# Mutating an antibody Fv against a Burkholderia phage tail protein

The starting design is an antibody Fv modelled against a phage tail protein from Burkholderia, or possibly one domain of it.

Target: MNKEQIFAAITPATHQEPIKALGGAKLRFKELSGDARESLTRNMGDDFSNARFEALVVVSTVVDDRDNPMFTLDDVAALRKSRATAISEMAAVSMRINNIGAAAEADAAKN

Starting design: VH: QVQLQESGPGLVKPSETLSLTCTVSGSSIKEYSWHWVRQPPGKGLEGLGVINSKGKTLYNSALMSRVTISKDNSKSQVSLKMSSLTAADTAVYYCARGFGPIFLWVWGQGTTVTVSS VL: DIQMTQSPSSLSASLGDRVTISCSASQGIGFGLNWYQQKPDGTVKLLIYYAEFQDSGVPSRFSGSGSGTDYTLTISSLQPEDIATYYCQQNWDPPLTFGGGTKLEIK

Predicted complex (target, then binder):
Amino acid sequence: MNKEQIFAAITPATHQEPIKALGGAKLRFKELSGDARESLTRNMGDDFSNARFEALVVVSTVVDDRDNPMFTLDDVAALRKSRATAISEMAAVSMRINNIGAAAEADAAKN
Amino acid sequence: QVQLQESGPGLVKPSETLSLTCTVSGSSIKEYSWHWVRQPPGKGLEGLGVINSKGKTLYNSALMSRVTISKDNSKSQVSLKMSSLTAADTAVYYCARGFGPIFLWVWGQGTTVTVSS
Amino acid sequence: DIQMTQSPSSLSASLGDRVTISCSASQGIGFGLNWYQQKPDGTVKLLIYYAEFQDSGVPSRFSGSGSGTDYTLTISSLQPEDIATYYCQQNWDPPLTFGGGTKLEIK
Repeated sequence: MNKEQIFAAITPATHQEPIKALGGAKLRFKELSGDARESLTRNMGDDFSNARFEALVVVSTVVDDRDNPMFTLDDVAALRKSRATAISEMAAVSMRINNIGAAAEADAAKN
Repeated sequence: QVQLQESGPGLVKPSETLSLTCTVSGSSIKEYSWHWVRQPPGKGLEGLGVINSKGKTLYNSALMSRVTISKDNSKSQVSLKMSSLTAADTAVYYCARGFGPIFLWVWGQGTTVTVSS
Repeated sequence: DIQMTQSPSSLSASLGDRVTISCSASQGIGFGLNWYQQKPDGTVKLLIYYAEFQDSGVPSRFSGSGSGTDYTLTISSLQPEDIATYYCQQNWDPPLTFGGGTKLEIK
């Protein structure tokens, strides 16, 4: 496997997932790059709010048909005022796609 | 594989300050939040506080006057200090890696601290 | 702080039984509830996050449900290695708080 093949293989992918709170409608979720993960943590600032964190996860990962961000930071306030079950489900799907969990980290560290 | 190991004194005298260190291997600590949780003998889990990726802290309101959490990204270490110890502070102390403010996904083995004359 | 109440505080069941453990929050927490398993040796691991999602590698017999204020952890067929104390934890409003625990033993 050469350098070009390696970079193609590690490019953030996009996944379509059904959202129950949206009647099963599918949304597109992009894998977080390293830069996107850093931006997510920086945009929390001094805040420990669960609602803000979930909104930031949605902004960081949900994309349109051209893989452009569906939302921007300007949408965080509106997302936080939306149906909490819908935003929480979207955030949870994004975290699952990004393999957020102890077992996924352990697998990555085995090498 | 990510591993968290707490270390510090097993026995501490009343009125002294507890200092514990959590050493993280297999991962950077910079981009995560880090929690300290304790469990007194025969009792449940009690969160002590959290330090986020920016180094900001939030503490359990009942303990906030006595607790300080800090980190050293270059040494991959997270530290807990607790002042004015009493026998009620006898517990197993855990460090844990959090995903933001949501959950504690990786836990250390825990270290037993006894506060006694 | 949000208070979390677990019931029962202890439970004895037979191998293969369906086991349910309840957790109630002092106010609405949506899906902001997680479940942890603490083995007798003190080892703690995450089982369920956001009330219903299994952490990676968690056996399929563990499931979570609930929303609002009332939540349930279910073990569909109890195995010997499931001897542990189970804790719920809310993430809705800081600081994070835990339930009192449910100690599970095999008859």

Residues are numbered sequentially along each chain. All structures and binding outcomes are computational estimates, and none has been measured.

Heavy CDR-H2 surrounds target F48, while CDR-H3 lays nonpolar side chains against target F53, M95 and I100. Light CDR-L2 meets target E54 and the helix bearing S88 and A92. Each variant is compared with the template, the best design up to that point.

## 1. Light G32R

Light G32, in CDR-L1, has no steady target contact. The G32R variant is predicted to perform better than the template, and replaces it. The arginine forms a salt bridge with target E54 and a hydrogen bond to S88, probably helping by reaching polar groups that glycine cannot.

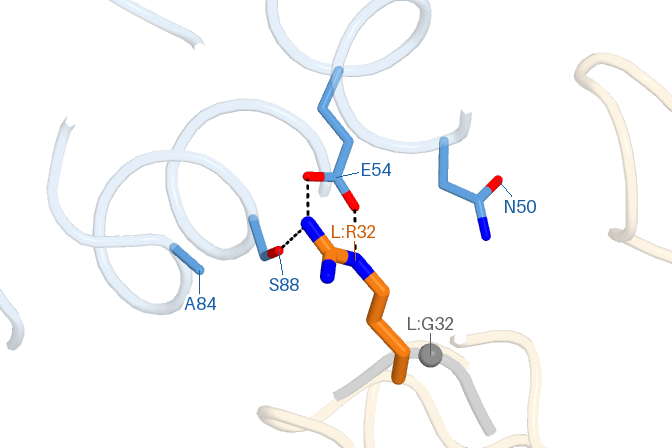
Light G32R near target N50, E54, A84 and S88, with the old side chain gray, the new one orange and target residues blue. These views use one predicted model apiece and draw its polar contacts as dashes; some don't hold up in repeat predictions, and the text doesn't count them.

## 2. Light R32Y

Light R32 pairs with target E54 and S88. With R32Y, predicted binding holds, and the template keeps arginine. Tyrosine rests against target N50 and E54 and hydrogen-bonds to E54, suggesting that reaching this glutamate matters more than carrying a charge.

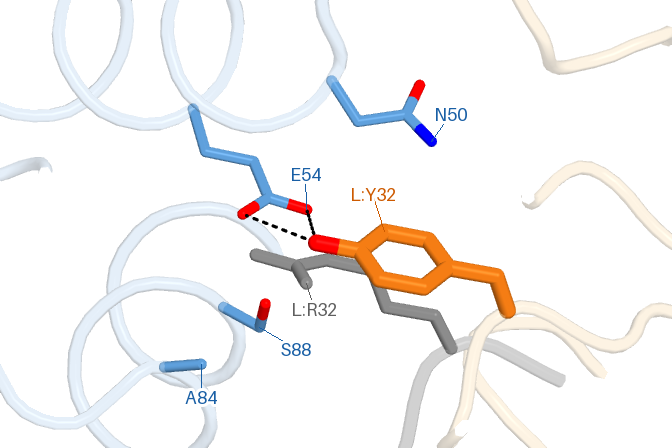
Light R32Y beside target N50, E54, A84 and S88.

## 3. Heavy K56H + light D55I

Heavy K56 lies against target D46 and F48, and light D55 grazes target I100 and G101. The pair is expected to make binding neither stronger nor weaker, and is not adopted. Histidine preserves the lysine's contacts, and isoleucine meets target G101. Their separate effects are unknown.

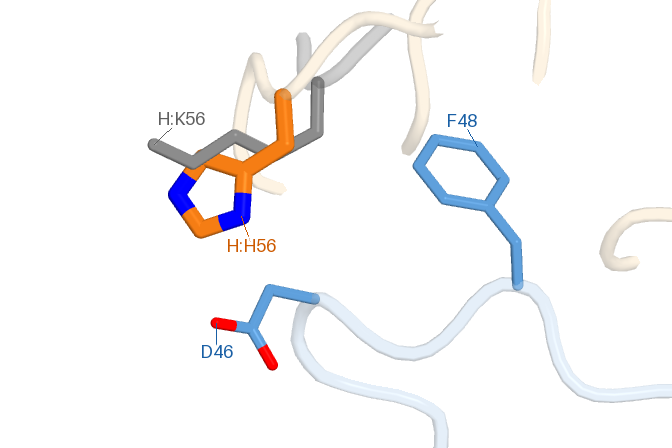
Heavy K56H beside target D46 and F48.

## 4. Light F53Y

Light F53, in CDR-L2, touches target A92 and V93. After F53Y, the modelled interface is plausibly as stable as before, and phenylalanine stays. Tyrosine contacts only A92, and its hydroxyl finds no evident partner.

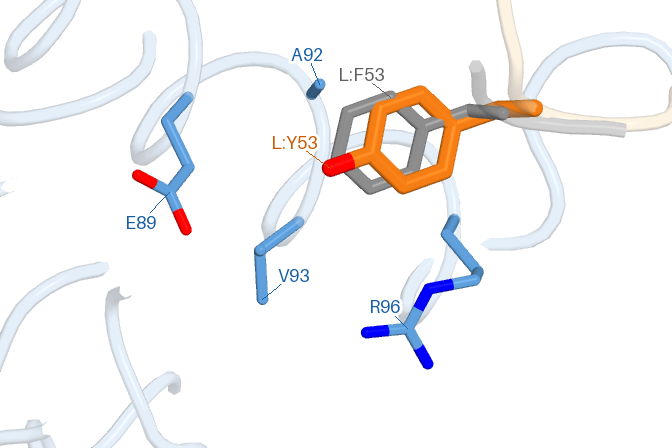
Light F53Y near target E89, A92, V93 and R96.

## 5. Light F31L

Light F31, in CDR-L1, rests on target T85. Modelling suggests that with F31L the binder gains substantial affinity, and this variant becomes the template. Leucine sits against target S88 and E89, and light Y50 also contacts S88. The smaller side chain may let the light chain fit this helix more closely.

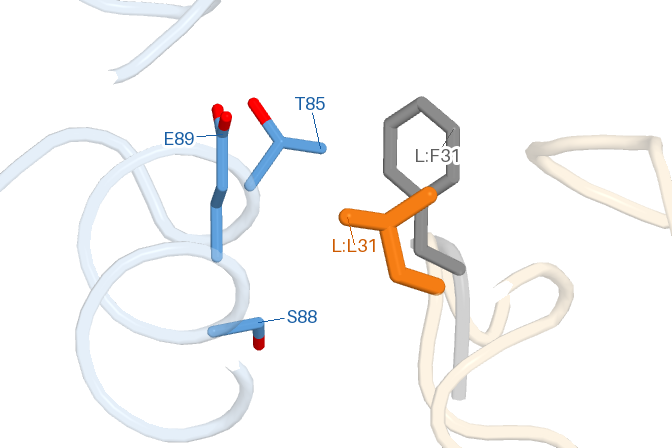
Light F31L beside target T85, S88 and E89.

## 6. Heavy F103K

Heavy F103, in CDR-H3, contacts target F53 and M95. The F103K variant is predicted to perform far worse than the template and is dropped. Its placement is too uncertain to assign contacts. A likely cause is the exchange of an aromatic ring for a charge against a hydrophobic patch.

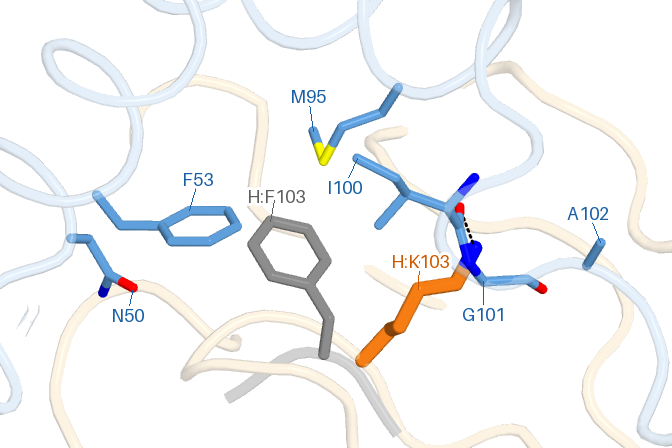
Heavy F103K with target N50, F53, M95, I100, G101 and A102.

## 7. Heavy S53N

Heavy S53, in CDR-H2, only brushes target T41. With S53N, predicted binding improves, and the mutation is carried forward. The longer asparagine hydrogen-bonds to the target T41 backbone. Heavy K54 also gains a backbone bond to target R42, and heavy R97 to target G101 and A102, so the benefit may be spread across several sites.

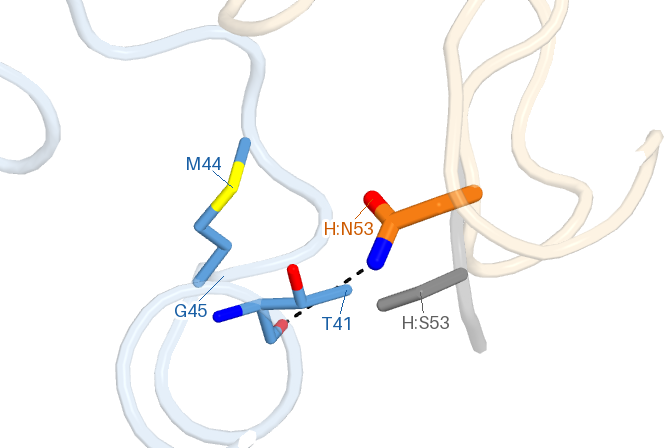
Heavy S53N near target T41, M44 and G45.

## 8. Heavy L58W

Heavy L58, in CDR-H2, lies against target F48. L58W is expected to make binding much weaker, so leucine stays. Tryptophan touches both target D47 and F48, but heavy K54 loses contact with target R42 and D46, and heavy Y32 with target E105. The bulky ring may shift the surrounding loops.

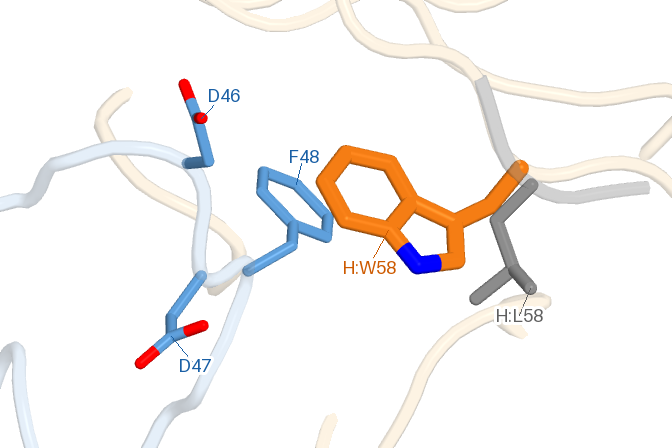
Heavy L58W beside target D46, D47 and F48.

## 9. Light D55F

Light D55 makes only glancing contact with target A102. After D55F, the modelled interface is plausibly less stable, and the template is unchanged. Phenylalanine meets target G101, while heavy R97 loses its backbone bonds to G101 and A102. Since isoleucine was tolerated in variant 3, albeit in a different background, ring bulk is a likelier cause than lost charge.

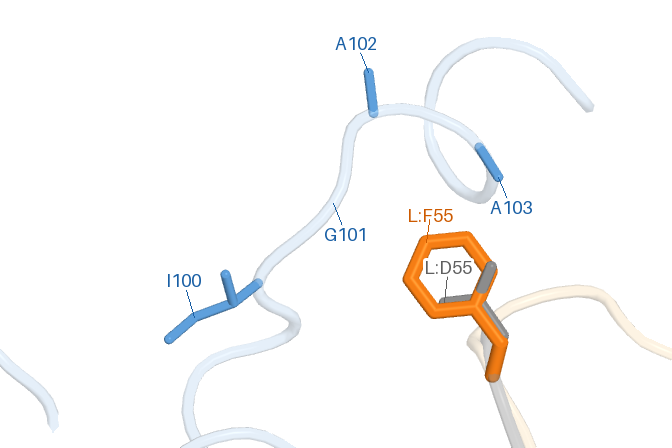
Light D55F near target I100, G101, A102 and A103.

## 10. Heavy R97Q

Heavy R97, in CDR-H3, hydrogen-bonds to the backbone of target G101 and A102. Modelling suggests that the binder loses affinity with R97Q, so arginine stays. Glutamine makes no steady contact, probably because it lacks the reach and multiple donors with which arginine holds this loop.

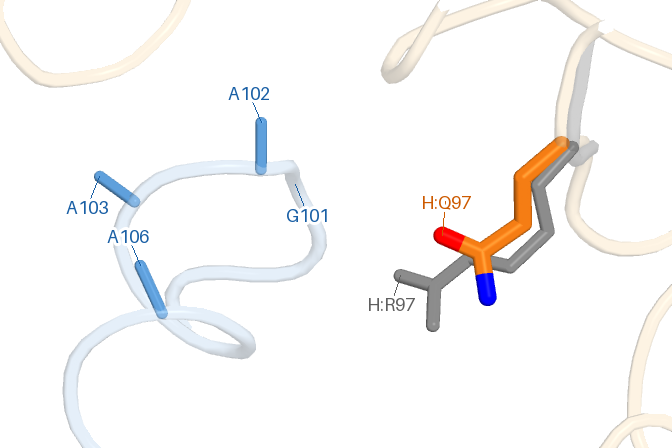
Heavy R97Q near target G101, A102, A103 and A106.

## 11. Heavy F99W + light D55F

Heavy F99 touches target R37, L40, T41, M44, F53, I100 and G101, while light D55 skims target A102. The variant is predicted to perform worse than the template and is set aside. Tryptophan gains target M95 but gives up T41, M44 and G101, and light F55 meets target I100. Heavy R97 again loses its backbone bonds. D55F alone is already unfavorable, so the effect of F99W is unresolved.

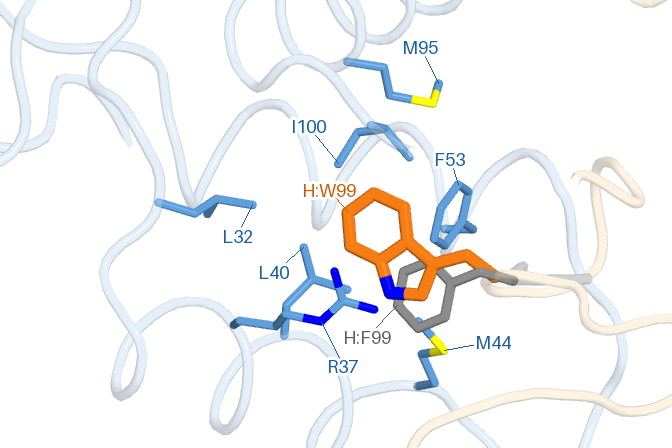
Heavy F99W among target L32, R37, L40, M44, F53, M95 and I100.

## 12. Heavy W105D

Heavy W105, in CDR-H3, covers target M95, G101 and A102. With W105D, predicted binding worsens sharply, and tryptophan is retained. Aspartate touches target G101 and bonds to the A102 backbone, but no longer reaches M95, and heavy R97 loses its bonds to the loop. One new hydrogen bond apparently cannot replace a broad nonpolar surface.

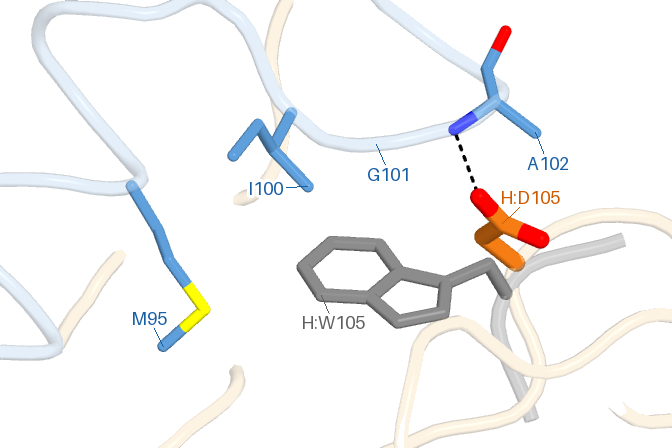
Heavy W105D beside target M95, I100, G101 and A102.

## 13. Heavy N52Q

Heavy N52, in CDR-H2, rests against target F48. N52Q is expected to make binding weaker and is not kept. Glutamine adds contact with target D46 and a bond to the D47 backbone, but the bonds from heavy Y32 to target E105, heavy K54 to target R42 and heavy R97 to target G101 disappear. The extra methylene may force a less favorable seating.

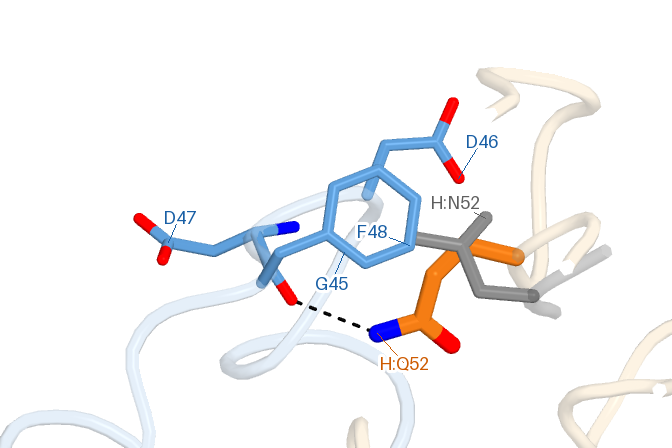
Heavy N52Q near target G45, D46, D47 and F48.

## 14. Heavy I102S + light N91F

Heavy I102 touches target N50, and light N91 makes a backbone hydrogen bond to the same residue. After both mutations, the modelled interface is plausibly more stable, and the pair enters the template. Serine hydrogen-bonds to N50, while phenylalanine keeps the backbone bond and adds packing. This combination may suit the target's amide better, though neither mutation can be credited alone.

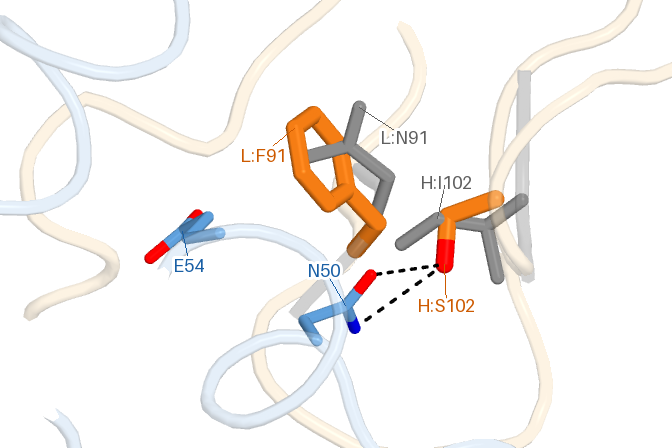
Light N91F and heavy I102S beside target N50 and E54.

## 15. Heavy V106D + light R32S

Heavy V106 contacts target A103, and light R32 lies against target N50 while forming a salt bridge with E54. Modelling suggests that this variant loses affinity, and it is discarded. Aspartate has no steady contact, and serine only grazes N50. Losing E54 fits the earlier results at light 32, but either mutation could contribute.

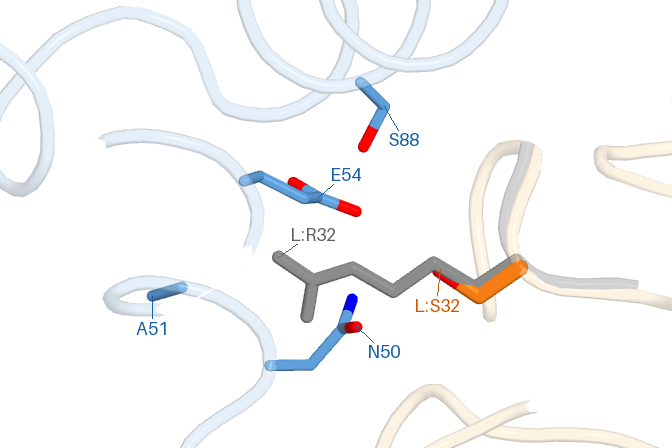
Light R32S near target N50, A51, E54 and S88.

## 16. Heavy S28H

Heavy S28, in CDR-H1, has no steady target contact. The S28H variant is predicted to perform on par with the template, so serine stays. Histidine likewise finds no lasting partner, which probably explains the unchanged outcome.

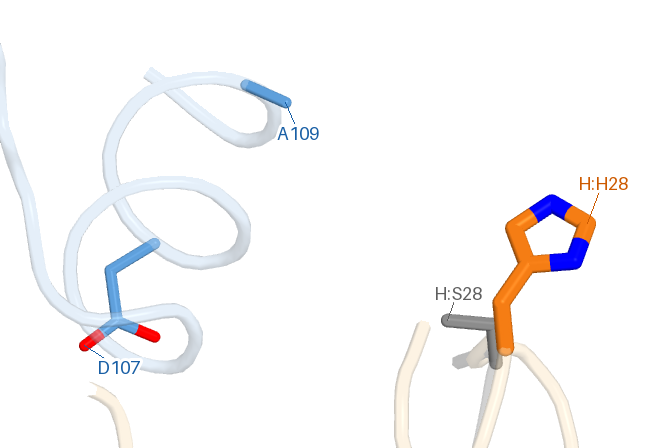
Heavy S28H with target D107 and A109.

## Final design and what the target favors

The best design is variant 14, carrying heavy S53N + I102S and light F31L + G32R + N91F. It is predicted to bind far better than the start, with a confidently modelled interface.

Final design: VH: QVQLQESGPGLVKPSETLSLTCTVSGSSIKEYSWHWVRQPPGKGLEGLGVINNKGKTLYNSALMSRVTISKDNSKSQVSLKMSSLTAADTAVYYCARGFGPSFLWVWGQGTTVTVSS VL: DIQMTQSPSSLSASLGDRVTISCSASQGIGLRLNWYQQKPDGTVKLLIYYAEFQDSGVPSRFSGSGSGTDYTLTISSLQPEDIATYYCQQFWDPPLTFGGGTKLEIK

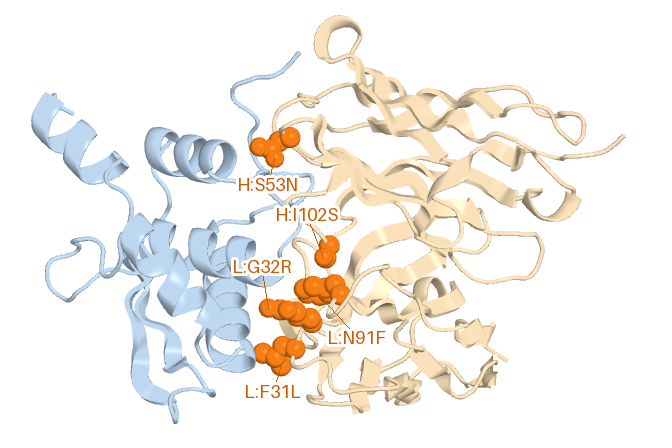
The final complex, with the target pale blue, the binder pale orange and side chains that differ from the start as orange spheres.

The predictions favor aromatic side chains at heavy 103 and 105 over the hydrophobic patch around target F53 and M95, which heavy F99 also helps cover. Around this core, they favor polar groups of suitable reach: heavy R97 to the target G101 and A102 backbone, heavy N53 to the target T41 backbone, and arginine or tyrosine at light 32 to target E54. Leucine at light 31 suits the helix at target S88 and E89, and heavy S102 with light F91 suits target N50 as a pair.

The predictions disfavor charges at heavy 103 and 105, the larger side chains tried at heavy 52 and 58 beside target F48, and phenylalanine at light 55. Several of these add a local contact while established hydrogen bonds vanish elsewhere, so a new contact is best judged by what the rest of the interface keeps.